# Shaping a minibinder against a cupin domain

A tryptophan marks this site, its broad indole ring carried on a strand beside a leucine and a group of glycine-rich loops. The target was a cupin type-2 domain-containing protein from the Terrabacteria group, possibly just one domain of it, and the binder was a 64-residue miniprotein. Every structure and every effect on binding came from computational prediction, not from measurement.

Target sequence: MPIEVRRFGVGFRRPEGPPGTHGLTGQVIHSDGRGVVSELAFSRGGAIAPHDNPNTTWFCVIEGGGWVLVGDERRRVAAGEAVLWPAGVTHAAWTDHGEMRAIVVEFAGADDAGPPAILEGAGRRLGPGASARPVRGEGRLAERPVDPDRLDRTSGEPL

Starting binder: MRPPPAEDLEPDERAVLELLRLLYGDGPFSPEEIRRSPAYQRLEAKYAAKGQPGVFAARFDPPD

Backbone model:
Amino acid sequence: MPIEVRRFGVGFRRPEGPPGTHGLTGQVIHSDGRGVVSELAFSRGGAIAPHDNPNTTWFCVIEGGGWVLVGDERRRVAAGEAVLWPAGVTHAAWTDHGEMRAIVVEFAGADDAGPPAILEGAGRRLGPGASARPVRGEGRLAERPVDPDRLDRTSGEPL
Amino acid sequence: MRPPPAEDLEPDERAVLELLRLLYGDGPFSPEEIRRSPAYQRLEAKYAAKGQPGVFAARFDPPD
Repeated sequence: MPIEVRRFGVGFRRPEGPPGTHGLTGQVIHSDGRGVVSELAFSRGGAIAPHDNPNTTWFCVIEGGGWVLVGDERRRVAAGEAVLWPAGVTHAAWTDHGEMRAIVVEFAGADDAGPPAILEGAGRRLGPGASARPVRGEGRLAERPVDPDRLDRTSGEPL
Repeated sequence: MRPPPAEDLEPDERAVLELLRLLYGDGPFSPEEIRRSPAYQRLEAKYAAKGQPGVFAARFDPPD
């Protein structure tokens, strides 16, 4: 089975967002019946208008930063932070003088009955006879910073 | 004669209204952008269906 690759980033985003939005571009990277993975990019002063979403969504900042508003709470966020946008809760996001890029992961439906505690890492329940050791492609992500120009692609997969 | 709706909003409706007020004025959106937003439109549509159209407009009308 061939490796499926999809490009994203500069040149692939188009103006996006609900009515009242400005300075926002986005792209769906993948969408199926389980959910959507997309990228959003905010220019300086860009803003996504207040709306809600029937899908539980994580807004994962990967570059720059800005503000989020969820319900009645406002907070600054920056690269390396992820924000839960709970299903059915009104939210907005914007930048002031900086830019912001985020990967957005939507899960189909509202699977949370209440606001979740801050997750300290996703555990995976193991069935009878399952291994707890990481396997190729299912292990922990690398914990040290990765320099793309120094990434050793000849050693295979991360663990 | 019925007065304008009081603050008898349900808790989630009140939270939406407060969110919109925080974004109005000095926020990143113009008043027109707030009124176009899905959050505002959904709140207005809900009250229009109860026979109370336009009850929130005065809260976001700029007096020029």

Each step applied changes to the reference, meaning the best binder so far, and was compared with it.

## Step 1: L19V/F29A/R36F/P38Y

L19, in the binder's first helix, touched target L69, G71 and T90, while loop residue F29 lay against target H22 and A47 through P50. R36 in helix 2 met target P19, and P38 in helix 3 met target P18, P19 and H51.

Predicted affinity fell sharply, and the variant could not be placed reliably. Shrinking two hydrophobic side chains while adding rings elsewhere may have spoiled the fit.

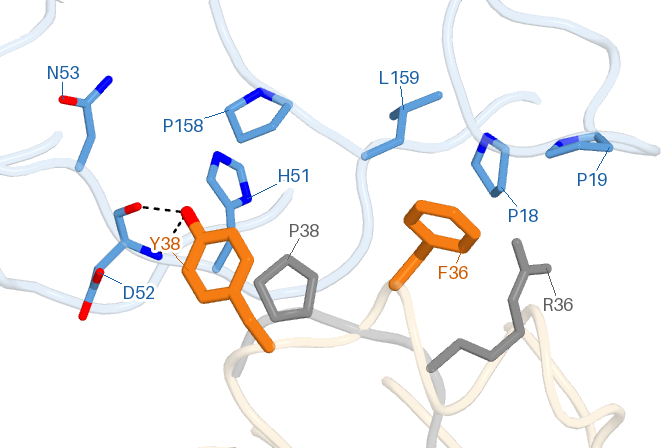
P38Y and R36F near target P18, P19 and H51, with old side chains in gray, new ones in orange and target residues in blue. Throughout, dashed lines are the polar contacts of just the one model drawn; only those that persist from model to model count as bonds in the text.

## Step 2: L23F/P28R

L23 in helix 1 rested on target P50, L69 and W94. P28, in the following loop, touched target A47 and W94.

The modelled interaction got stronger, and this became the reference. The binder shifted, placing F23 against target A47 and W94 and bringing the start of helix 1 onto target G71 and D72. R28 formed a salt bridge with target D96 and hydrogen bonds to the backbone of target G45, G46 and T95, while its own backbone bonded to target H22. Arginine's many donors plausibly suited this polar niche, though the two changes were not tested apart.

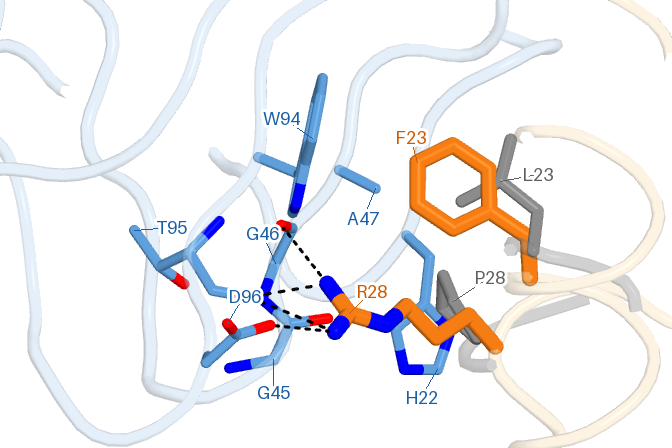
P28R and L23F near target H22, G45, W94 and D96, with the old binder laid onto the new pose.

## Step 3: A15Y/E18W/R28I/F29M

In helix 1, A15 touched target D72 and E18 grazed target R74. R28 held its polar network, and F29 now covered target G20, T21, H22, A47 and A49.

The set was computed to be strongly unfavorable, with no dependable binding geometry. Isoleucine could not supply arginine's side-chain hydrogen bonds, which was one likely cost among several.

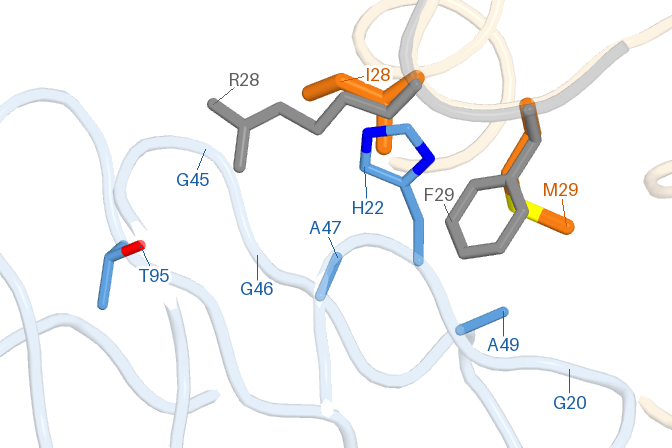
R28I and F29M near target H22, G45 and A47, with the variant laid onto the earlier pose.

## Step 4: L22E/D61E

L22 in helix 1 only brushed target R74. D61, in the binder's tail, had no lasting target contact.

Predicted affinity rose, and both changes were carried forward. E22 formed a salt bridge with target R74, while E61 remained uninvolved. Giving that arginine a negative partner was the likelier source of the gain.

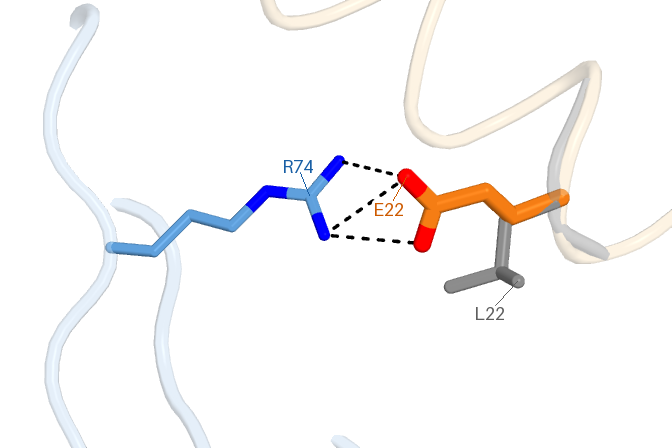
L22E beside target R74.

## Step 5: E22F/F29Y

E22 was paired with target R74, and F29 lay across the target loops bearing H22 and A47.

These changes were predicted to destabilize the complex greatly. F22 merely skimmed target W94 and D96. Y29 hydrogen-bonded to the backbone of target A47 and A49 but left the H22 loop, and binder R28 stopped packing against target H22. The new bonds apparently could not repay the lost salt bridge and packing.

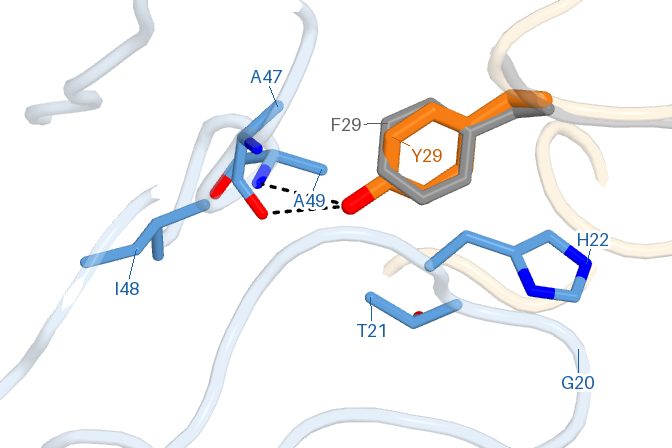
F29Y among target G20, H22, A47 and A49.

## Step 6: L20A/R42K

L20 in helix 1 leaned on target P50, and R42 in helix 3 formed a salt bridge with target D52.

The modelled interaction got weaker. K42 kept the bridge, but A20 no longer reached the proline, suggesting that the loss lay in hydrophobic packing.

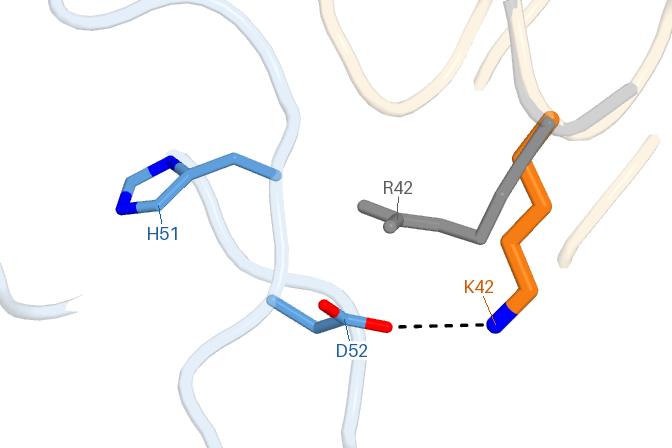
R42K near target H51 and D52.

## Step 7: P11E/F29P

P11, at the start of helix 1, touched target D72, and F29 spanned the two target loops.

Predicted affinity dropped steeply, leaving the binder's position uncertain. Glutamate may have been repelled by the target aspartate, and proline would both remove the aromatic surface and constrain the binder's loop.

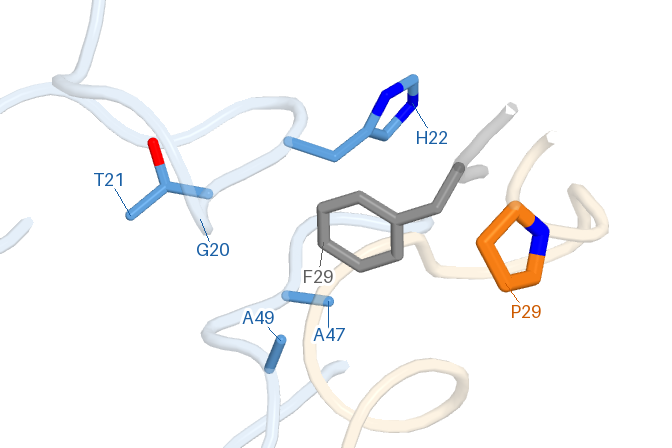
F29P near target G20, H22 and A47, with the variant laid onto the earlier pose.

## Step 8: F23M/F29S

F23 sat against target A47 and W94, next to the loop surface covered by F29.

The pair was computed to be unfavorable. M23 kept the same partners, but S29 hardly reached target H22. Binder L19 lost target P50, and R28 lost target G45. New contacts from binder E33, R36 and P38 to target P18 through G20 seemingly did not make up for the missing rings.

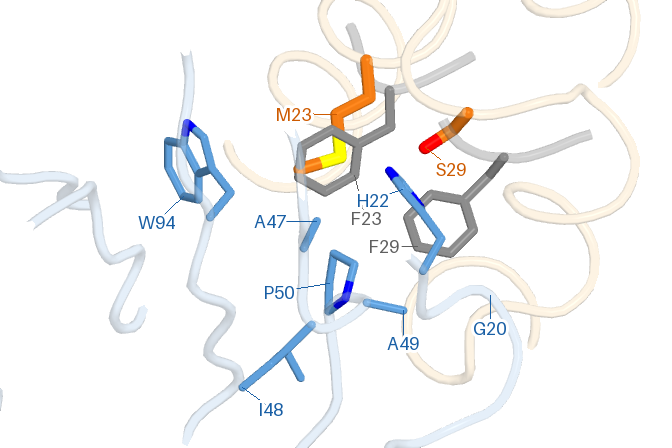
F23M and F29S near target H22, A47 and W94.

## Step 9: P11H/D12T

Binder P11 and D12 touched target D72 and G71, respectively.

Predicted affinity fell. H11 and T12 kept those partners, so the contacts did not explain the result.

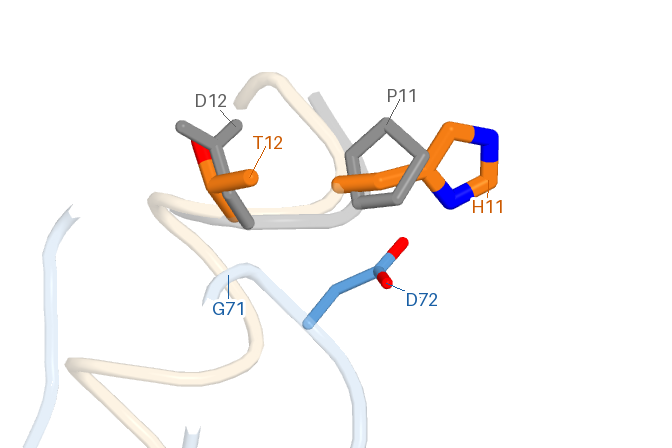
D12T and P11H beside target G71 and D72.

## Step 10: V16G/E22N

V16 in helix 1 rested on target P50, and E22 paired with target R74.

The modelled interaction became far weaker, and no credible pose emerged. Glycine removes a packing side chain and tends to loosen helices, while asparagine lacks the negative charge; either could have mattered.

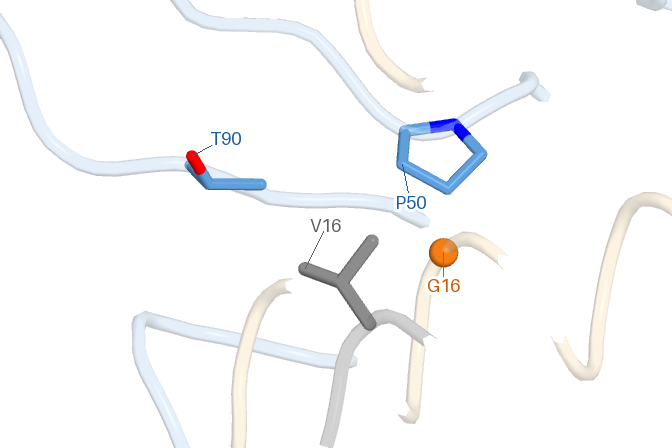
V16G near target P50 and T90.

## Step 11: A15M/E22I/F29Y/R42K

A15 touched target D72, F29 covered the target loops, and E22 and R42 bridged to target R74 and D52.

Together the changes were computed to be highly unfavorable. M15 reached target L69, D72 and R74, and K42 kept its bridge. I22 scarcely met target R74, which paired with binder E18 instead. Y29 bonded to the backbone of target G20, and R28 again lost its packing on target H22. The substitute salt bridge and extra packing appeared insufficient to offset the disruption.

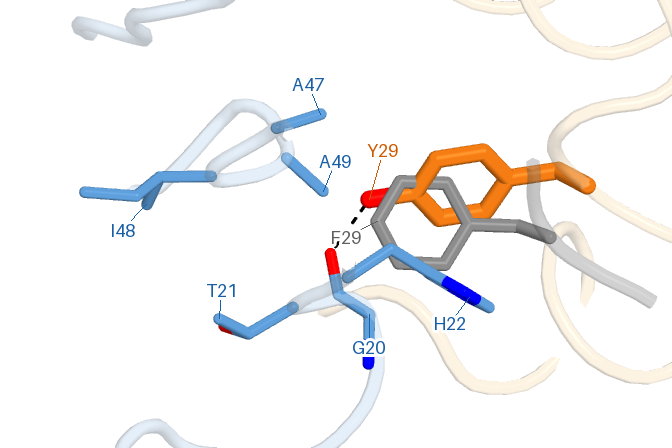
F29Y near target G20, H22, A47 and A49.

## Step 12: F29Y/R42N

F29 bridged the target's H22 and A47 loops, and R42 paired with target D52.

This combination was predicted to destabilize the complex. N42 made no sustained contact. Y29 bonded to the backbone of target G20 and A49, while R28 lost its packing on target H22 and its bond to target G46. Every Y29 variant disturbed R28, hinting that the added hydroxyl unsettled the binder's loop.

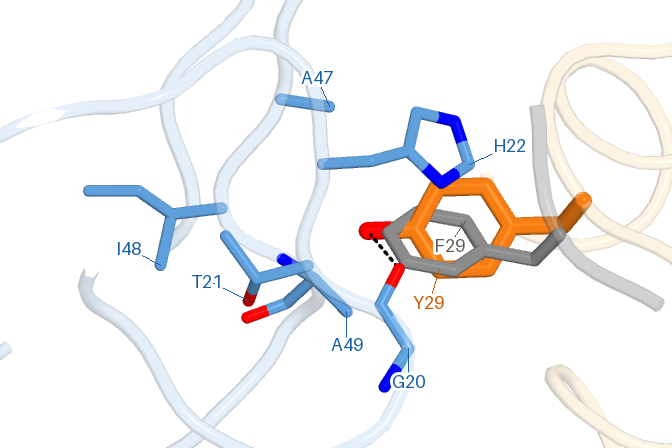
F29Y beside target G20, H22 and A49.

## Step 13: E22Y/F23M

These helix 1 neighbors held target R74, through E22, and target A47 and W94, through F23.

Predicted affinity fell a long way. Y22 hydrogen-bonded to target D96 in place of the salt bridge, and M23 retained its partners. F23M had been part of a milder loss in step 8, which cast suspicion on position 22.

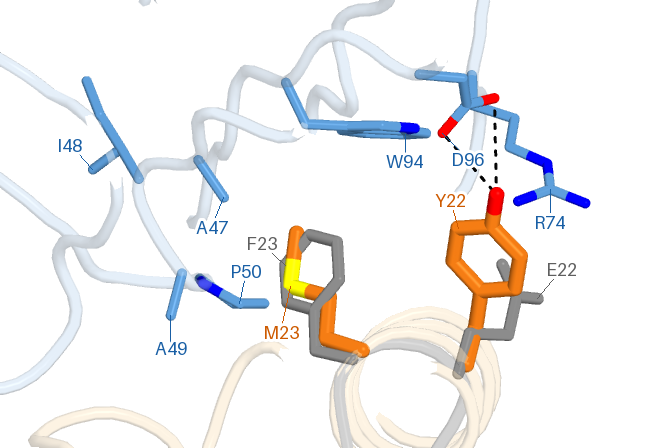
F23M and E22Y near target A47, R74, W94 and D96.

## Step 14: D12R/F23I/R28L/F29M

D12 touched target G71, F23 met target A47 and W94, and R28 and F29 engaged the loops around target H22.

The modelled interaction got much weaker, without a trustworthy placement. Losing both rings and the R28 network at once probably removed too much of the interface.

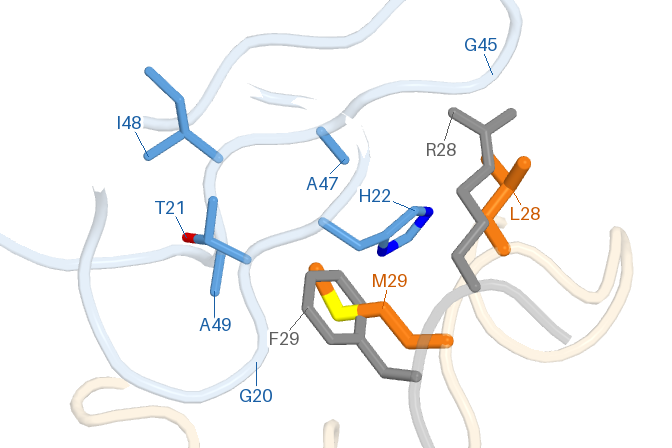
R28L and F29M near target H22, G45 and A47.

## Step 15: A15D/L19Y

A15 lay against target D72, and L19 nestled among target P50, L69 and W94.

The changes were predicted to destabilize the complex severely, and the pose was unresolved. Aspartate would face a like charge, and tyrosine may have been too bulky for leucine's place.

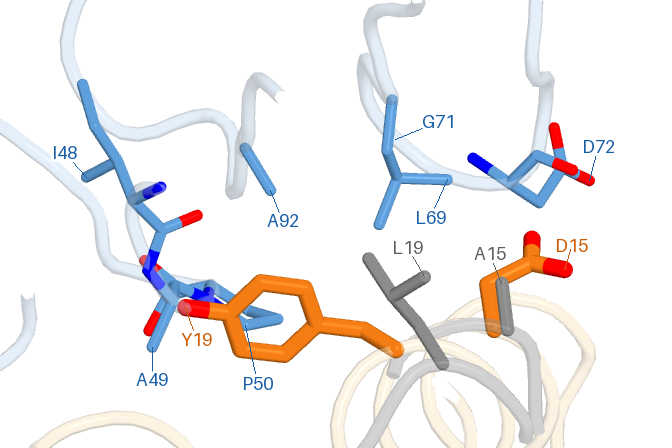
L19Y and A15D near target P50, L69 and D72, with the variant laid onto the earlier pose.

## Step 16: A6P/R35K/R36Q/S37V

A6, near the binder's N-terminus, and R35 and R36, in helix 2, had no persistent target contacts. Loop residue S37 just grazed target A49.

Predicted affinity rose, and all four changes were kept. V37 packed against target A49 and P50, while the other three stayed clear of the target. Valine's added nonpolar surface was the most plausible cause, although it was never tested alone.

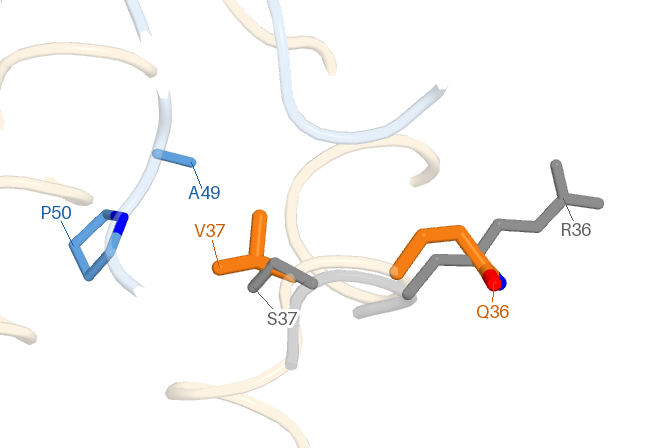
S37V and R36Q near target A49 and P50.

## The resulting binder

The best design overall carried A6P/L22E/L23F/P28R/R35K/R36Q/S37V/D61E. Its interface was confidently modelled, and its predicted affinity was far above that of the start.

Final binder: MRPPPPEDLEPDERAVLELLREFYGDGRFSPEEIKQVPAYQRLEAKYAAKGQPGVFAARFEPPD

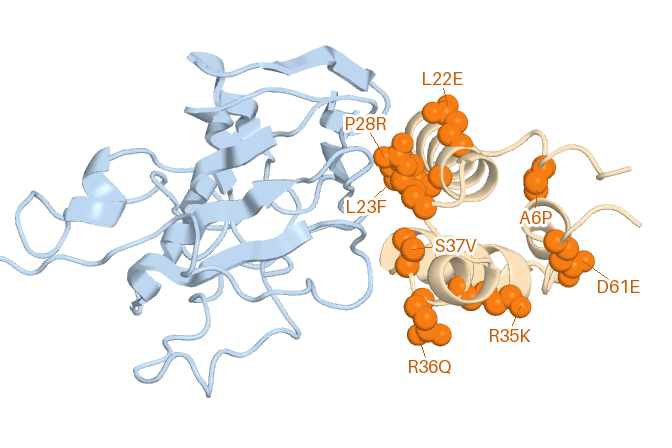
The whole final complex, with the target in pale blue, the binder in pale orange and changed side chains as orange spheres.

## What this target wants from a binder

The predictions favored a hydrophobic center: binder V16, L19, L20 and V37 around target P50, F23 against target A47 and W94, and F29 across the target's H22 and A47 loops. At the edges they favored matched charges: glutamate at binder position 22 for target R74, arginine at 28 for target D96 and nearby backbone, and a positive side chain at 42 for target D52.

They disfavored variants that trimmed the hydrophobic center, replaced either phenylalanine, removed those charges, or put acidic side chains beside target D72. Because changes always came in groups, these preferences remained inferences about individual positions.